Designing an antibody Fv against a Rhodospirillaceae nucleotidyltransferase domain-containing protein

Target sequence: MPTVLQETESDRHARYLATLRDVVREALAGTGAQAWLFGSRATGTAWPGSDVDIAVDAPPDMNPLVIADLREALEDTAVPWVCDVVDLRRTSDDFRGRVYEEGVPWTE

Starting Fv: VH: EVQLVESGGGLVQPGGSLRLSCAASGFTFSDSVMHWVRQAPGKGLEWVAYIRPSSGRTYYADSVKGRFTISADTSKNTAYLQMNSLRAEDTAVYYCARRGDYDSWLGDYIAYWGQGTLVTVSS VL: DIQMTQSPSSLSASVGDRVTITCRASQSVFDLLAWYQQKPGKAPKLLIYSASSLLSGVPSRFSGSRSGTDFTLTISSLQPEDFATYYCQQEKDHRRRTFGQGTKVEIK

This is the structural model for those sequences.
Amino acid sequence: MPTVLQETESDRHARYLATLRDVVREALAGTGAQAWLFGSRATGTAWPGSDVDIAVDAPPDMNPLVIADLREALEDTAVPWVCDVVDLRRTSDDFRGRVYEEGVPWTE
Amino acid sequence: EVQLVESGGGLVQPGGSLRLSCAASGFTFSDSVMHWVRQAPGKGLEWVAYIRPSSGRTYYADSVKGRFTISADTSKNTAYLQMNSLRAEDTAVYYCARRGDYDSWLGDYIAYWGQGTLVTVSS
Amino acid sequence: DIQMTQSPSSLSASVGDRVTITCRASQSVFDLLAWYQQKPGKAPKLLIYSASSLLSGVPSRFSGSRSGTDFTLTISSLQPEDFATYYCQQEKDHRRRTFGQGTKVEIK
């Protein structure tokens, strides 16, 4: 009998990230905003319980309720990880530069 | 102008219940985020609860989870804190608060505060 | 929960002194930190958001900065109206806000 294939931990984590990415893409569709995965999950240094850090680079006039809706949509997934959504409009130039250099684009 | 007016504080025995109200005006209530923050006499600030009225999403501090319920009535522009199974350590001034008007949701900071209402839990 | 540790718990200072208050986060909160001032019998008042941005109407003698997980509130020349208690609050975890325990600034 062939062995039933089981999802590895690595495959499950990739599926989790893909699920979150899809939520981000849907929430930001049509807004002109762009997003990146950043932090330890983007650099490969995450622990099993690490947060998922998501950066949003939004047009100045984007309705702030878009960010609130995105946070709730991420929380409502079956992914067990905590998501933090950071609006890059309110961060330092140095921080934003590190996101662009180290982050994984999620909206392109 | 933003105004937040708390009411419903008072003296209650341990194990009792009390409902606080926060009447809000000067902004679109359904678009906002509301908080309760408390301060025990001579102590620091402790965040208690969050509600987003448009979605009904709520969050609670671990110290009150299961005993306190935050709610909102958008037709009355009013937030509530239902406090059950009260303990002496719940004695505090309770502030109703709202996030700021600033152009960013980044950090979800708390910027507008009521004057507070005192809850005393004592035999 | 993200713990915020303020130091000192209290300090005594004279009008005209330079005052420095620190706040350390138990994990990275990026720039997502606020500073509040509270006078006796009054509600807290927001001074600084995003670690270093002054709220409109806050005197320029107040400044904020970040180095890693260490945050500093500085009053460059203390005025009589600045005797108060100051709190930091992290803004990264929108689901569980936490305040520092406060720093009381007293007249010497």

Binder residues carry the prefix H: (heavy chain) or L: (light chain), and target residues have none. Numbering runs sequentially along each chain, without an antibody scheme. All structures and binding outcomes here are computed, not measured.

The site includes an acidic helical face, where H:R52, H:S55, H:R57, H:Y59 and L:R95 meet D69, E72, E75 and D76. Beside it, L:K92 forms salt bridges with D51, D53 and D84, while L:F30 rests against the hydrophobic F38, V86 and F95. The starting Fv is the initial best design so far.

Mutant 1. What does H:S55G do in CDR-H2? Result: it ranks worse than the start. The serine hydrogen-bonds to E72, whereas glycine has no side chain and keeps no steady contact. The lost bond is the likely cost, though a more flexible backbone could contribute.

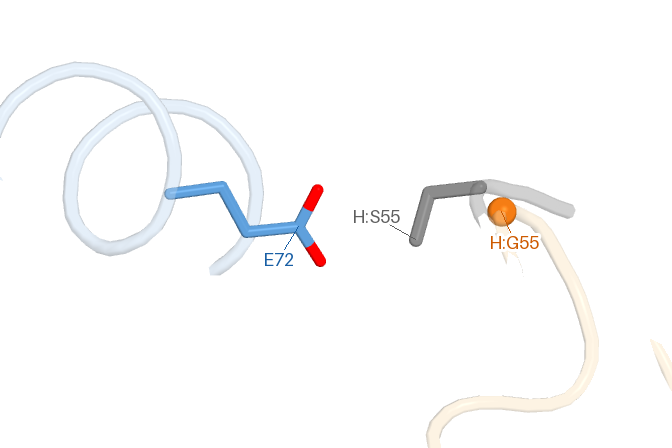
H:S55G beside E72, with the old residue in gray, the new in orange and the target in blue. Only one of the repeated predictions is pictured each time, with dashes for its possible hydrogen bonds; a bond that most other predictions lack is treated as absent in the text.

Mutant 2. What if H:S55G comes with H:Y102F and L:D93N? Result: computed binding goes down sharply. Originally, H:S55 bonds to E72, H:Y102 grazes R90 and L:D93 grazes D84. The mutant sheds hydroxyl groups and a negative charge, but it cannot be placed reliably on the target, so its new contacts are unknown.

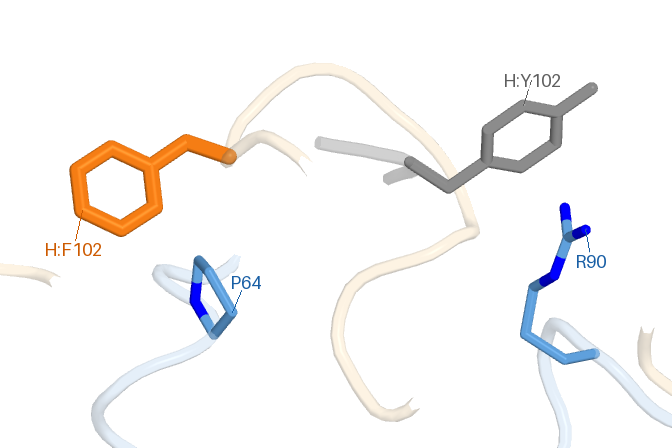
H:Y102F with P64 and R90.

Mutant 3. How do H:R52K, L:D31H and L:R95H fare together? Result: they come out far behind in the prediction. In the start, H:R52 forms salt bridges with D69 and E72, L:R95 pairs with E75, and L:D31 hydrogen-bonds to the S92 backbone. A short, mostly neutral histidine may replace arginine poorly, but no dependable complex emerges to show which substitution matters.

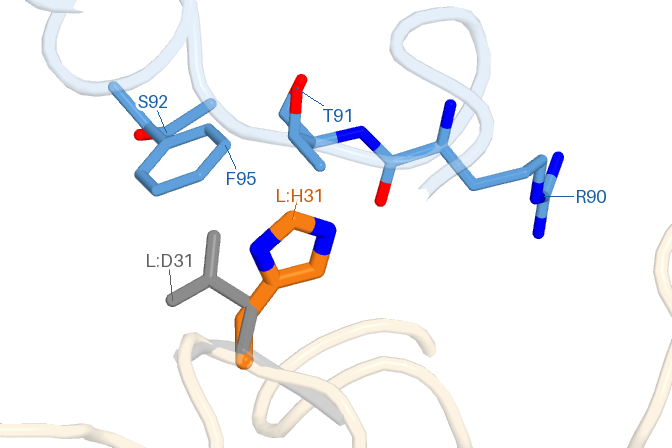
L:D31H with R90, T91, S92 and F95.

Mutant 4. What follows from H:Y59K, H:Y102K and H:G107L? Result: the calculation strongly disfavors the set, leaving its binding mode unresolved. It removes the H:Y59 ring that lies against and hydrogen-bonds to E75. It also adds charge where H:Y102 skims R90, and bulk at H:G107, which has no steady contact. Any of these could be responsible.

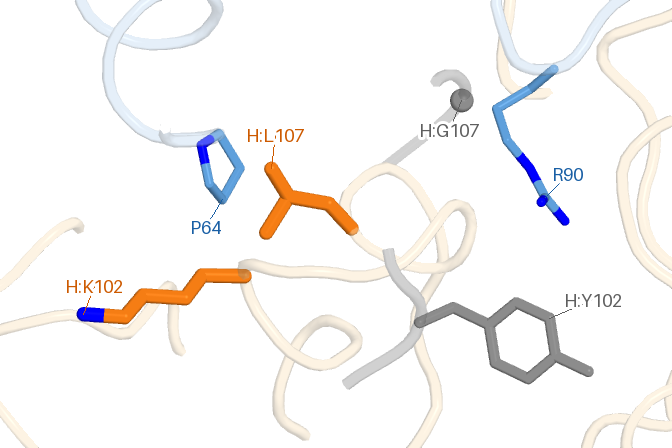
H:Y102K and H:G107L with P64 and R90.

Mutant 5. Where do H:D31Y, H:L106K and L:H94W take the design? Result: it is expected to be a much weaker binder. Beforehand, L:H94 leans on R71, while H:D31 and H:L106 only brush L65 and R90, respectively. The mutant's placement is too uncertain to tell whether the large rings or the added lysine are at fault.

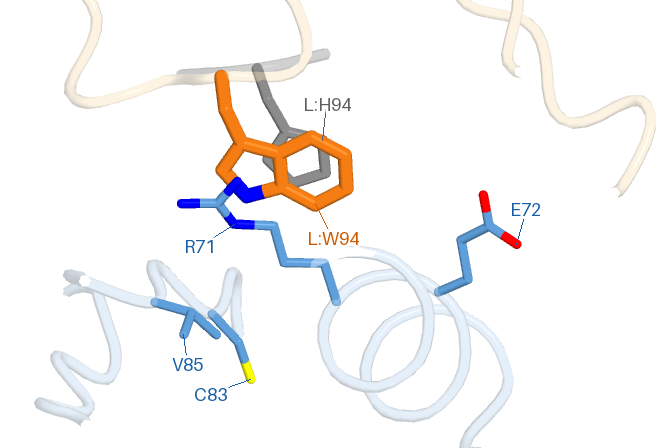
L:H94W with R71, E72, C83 and V85.

Mutant 6. What about H:R52K with L:Q27N and L:D31S? Result: this mutant ranks far worse, with no trustworthy structure of the complex. The substitutions affect the H:R52 salt bridges, the marginal contact of L:Q27 with D51, and the L:D31 bond to S92. Mutant 3 also carries H:R52K and replaces L:D31, so both changes are suspects, but neither is isolated.

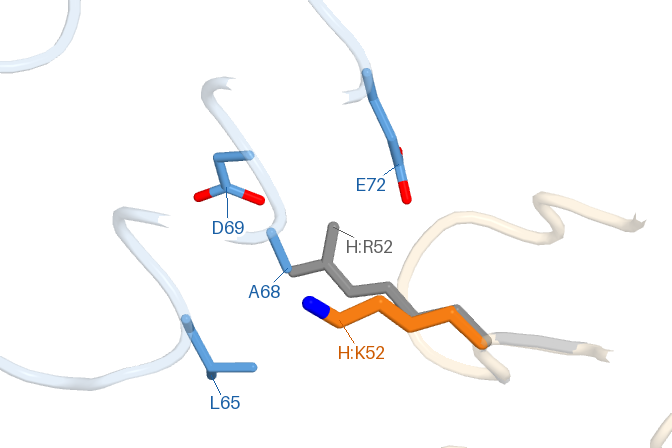
H:R52K with L65, A68, D69 and E72.

Mutant 7. How does H:R52N perform alone? Result: it ranks about level with the start and is not kept. Asparagine trades the salt bridges to D69 and E72 for hydrogen bonds and gives up contact with A68. Elsewhere, H:Y109 settles against R90, and L:R97 approaches the similarly charged R71. A neutral hydrogen-bond donor apparently can stand in for the positive charge here.

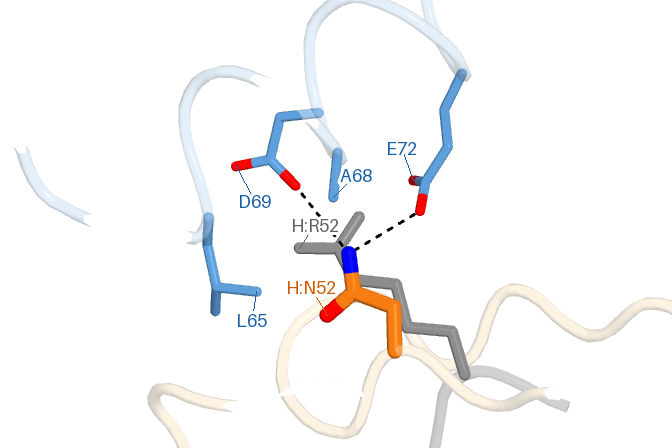
H:R52N with L65, A68, D69 and E72.

Mutant 8. What is the effect of the framework substitution L:Y49I? Result: computed binding drops steeply. The tyrosine has only a glancing contact with R90, and the mutant has no reliable placement, so contacts do not explain the loss. Perhaps the ring supports neighboring loops in a way that branched isoleucine cannot.

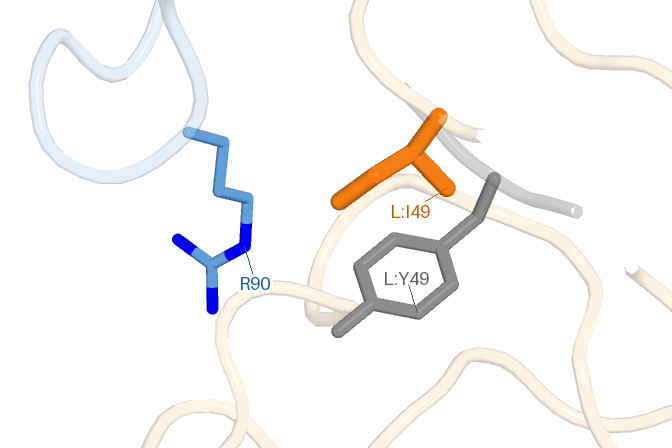
L:Y49I with R90.

Mutant 9. How does the combination of H:S55R, H:L106F and L:D93T compare? Result: the prediction puts it far behind the start. The original residues bond to E72, skim R90 and skim D84, respectively. Arginine suits the helix in charge but may be too large for the serine's place. Without a credible bound structure or a separate test, that remains a guess.

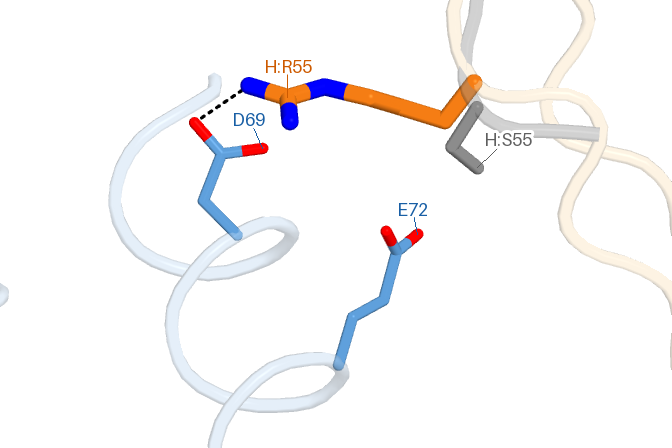
H:S55R with D69 and E72.

Mutant 10. What does a larger ring, H:Y102W, do in CDR-H3? Result: computed binding is essentially unchanged, and the start remains the best design so far. Tryptophan lies against P64, where tyrosine only grazes R90. An added nonpolar contact need not bring a net gain.

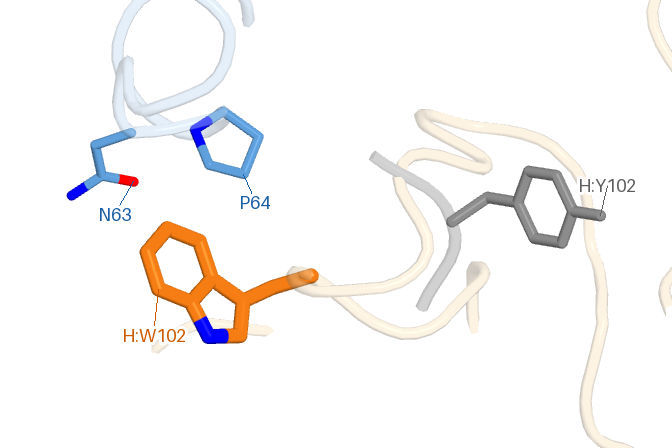
H:Y102W with N63 and P64.

Mutant 11. What happens with H:R99Q, in the same loop? Result: it comes out far ahead in the prediction and becomes the best design so far. Arginine hardly reaches P64 and glutamine makes no steady target contact, so direct contacts do not explain the gain. Removing the charge may let CDR-H3 sit differently, or ease its approach to R71 and R90. H:R99Q is carried forward.

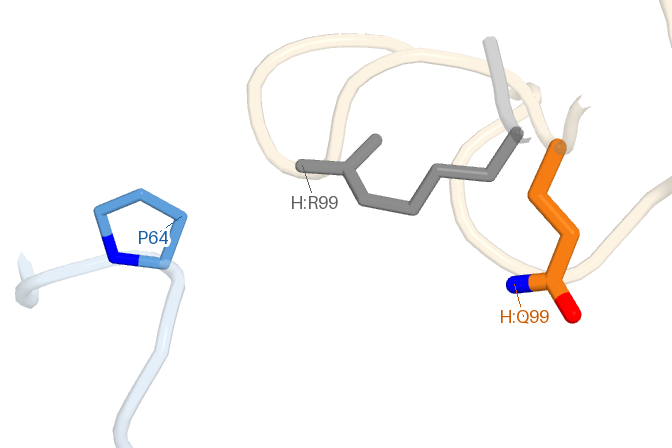
H:R99Q with P64.

Mutant 12. On this background, what does H:S55E do? Result: the calculation disfavors it. The hydrogen bond to E72 gives way to a negative charge close to D69 and E72. Repulsion probably outweighs the salt bridge that H:R57 gains with E72. Like glycine, glutamate lacks serine's small hydroxyl donor.

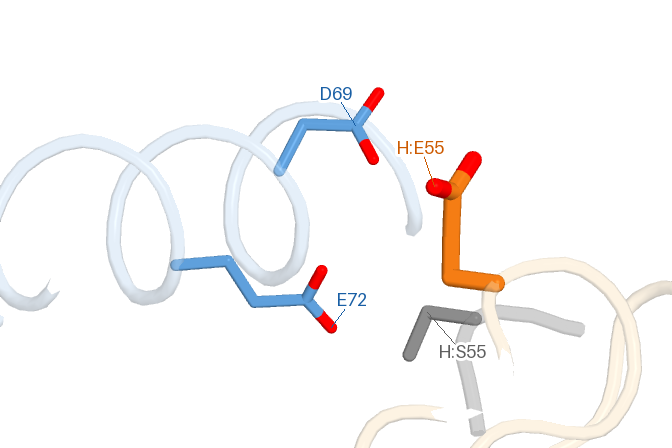
H:S55E with D69 and E72.

Mutant 13. What if H:R52N is combined with H:D31I and L:K92N? Result: the mutant ranks worse than the best design so far. H:I31 makes fuller contact with L65, and H:N52 again swaps salt bridges for hydrogen bonds to D69 and E72. CDR-H3 also gains contacts with P64, R89 and R90. However, L:N92 replaces the salt bridges to D51 and D84 with a hydrogen bond to D84. Since H:R52N alone changes little on the starting background, losing the lysine is a plausible cause, though an unproven one.

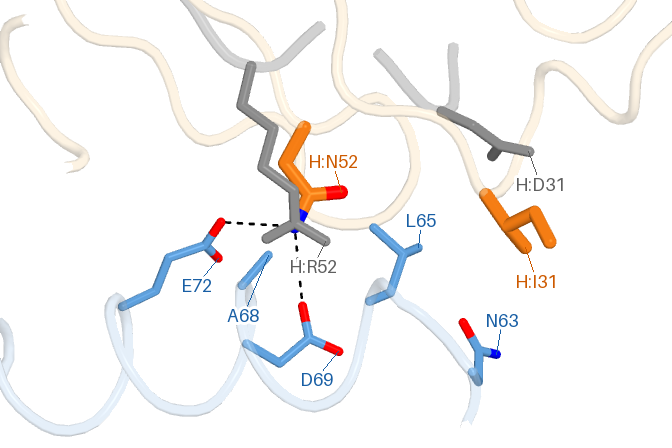
H:R52N and H:D31I with L65, A68, D69 and E72.

Mutant 14. How does L:L32W fare in CDR-L1? Result: it is expected to be a weaker binder. Tryptophan keeps leucine's contact with V86 and extends to T91 and F95, but the hydrogen bonds from L:D31 to S92 and from L:S50 to the R90 backbone disappear. The extra bulk seems to displace polar contacts worth more than the new packing.

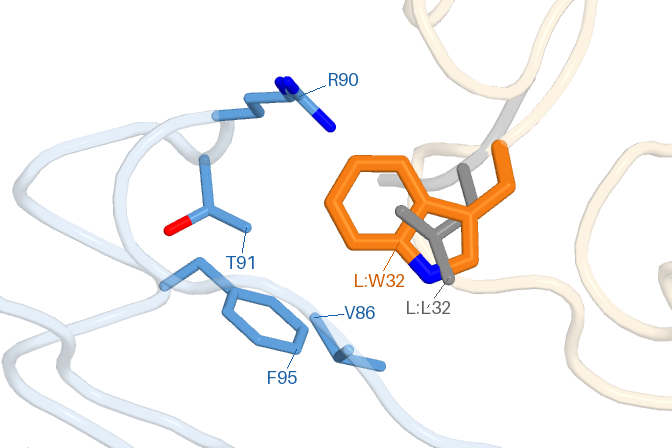
L:L32W with V86, R90, T91 and F95.

Mutant 15. What comes of H:Y102E, H:D108E and L:H94Y? Result: computed binding goes up, and all three are kept. L:Y94 preserves histidine's contact with R71 and adds a hydrogen bond to the C83 backbone, while H:E108 retains aspartate's salt bridge to R71. H:E102 loses the contact that H:Y102 makes with P64 on this background, but H:W105 and H:L106 now rest there. The new backbone bond may help, although no substitution can be credited alone.

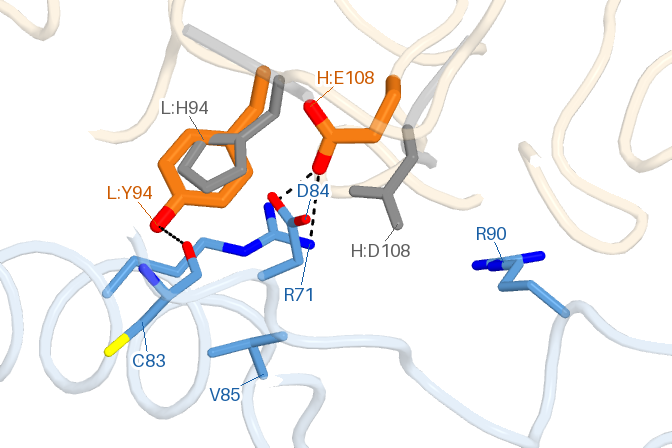
L:H94Y and H:D108E with R71, C83, D84, V85 and R90.

The best design overall is mutant 15, which carries H:R99Q, H:Y102E, H:D108E and L:H94Y. It ranks far better than the start, and its interface is predicted with confidence.

Final Fv: VH: EVQLVESGGGLVQPGGSLRLSCAASGFTFSDSVMHWVRQAPGKGLEWVAYIRPSSGRTYYADSVKGRFTISADTSKNTAYLQMNSLRAEDTAVYYCARQGDEDSWLGEYIAYWGQGTLVTVSS VL: DIQMTQSPSSLSASVGDRVTITCRASQSVFDLLAWYQQKPGKAPKLLIYSASSLLSGVPSRFSGSRSGTDFTLTISSLQPEDFATYYCQQEKDYRRRTFGQGTKVEIK

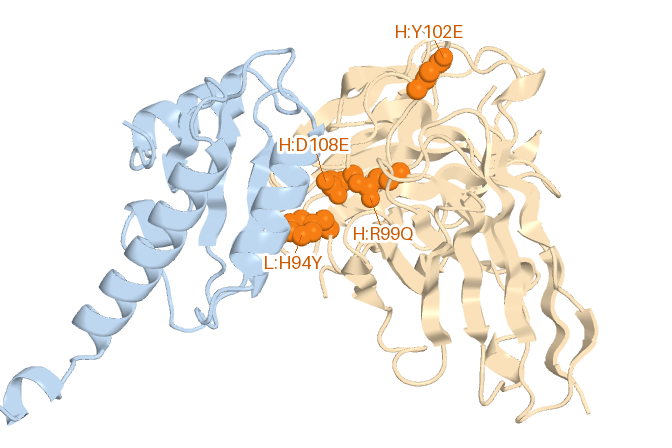
The whole final complex, with the target in pale blue, the binder in pale orange and the side chains that differ from the start as orange spheres.

Against this target, the predictions favor hydrogen-bond donors and positive charges along the acidic helix: arginine or asparagine at H:52 for D69 and E72, and serine at H:55 for E72. H:R57 and H:Y59 cover E75, with the arginine also reaching D76, though neither is tested alone. On the light chain, the best design keeps lysine at L:92 among D51, D53 and D84, the aromatic L:F30 on the hydrophobic patch, and the moderately sized L:L32 on V86.

The clearest predicted gain comes from glutamine in place of arginine at H:99, a position with little direct contact. Tyrosine at L:94 and glutamate at H:108, both meeting R71, are favored as a set with H:E102. The calculations argue against glycine or glutamate at H:55, tryptophan at L:32 and isoleucine at framework position L:49, and they give no reliable reward for simply adding nonpolar contact.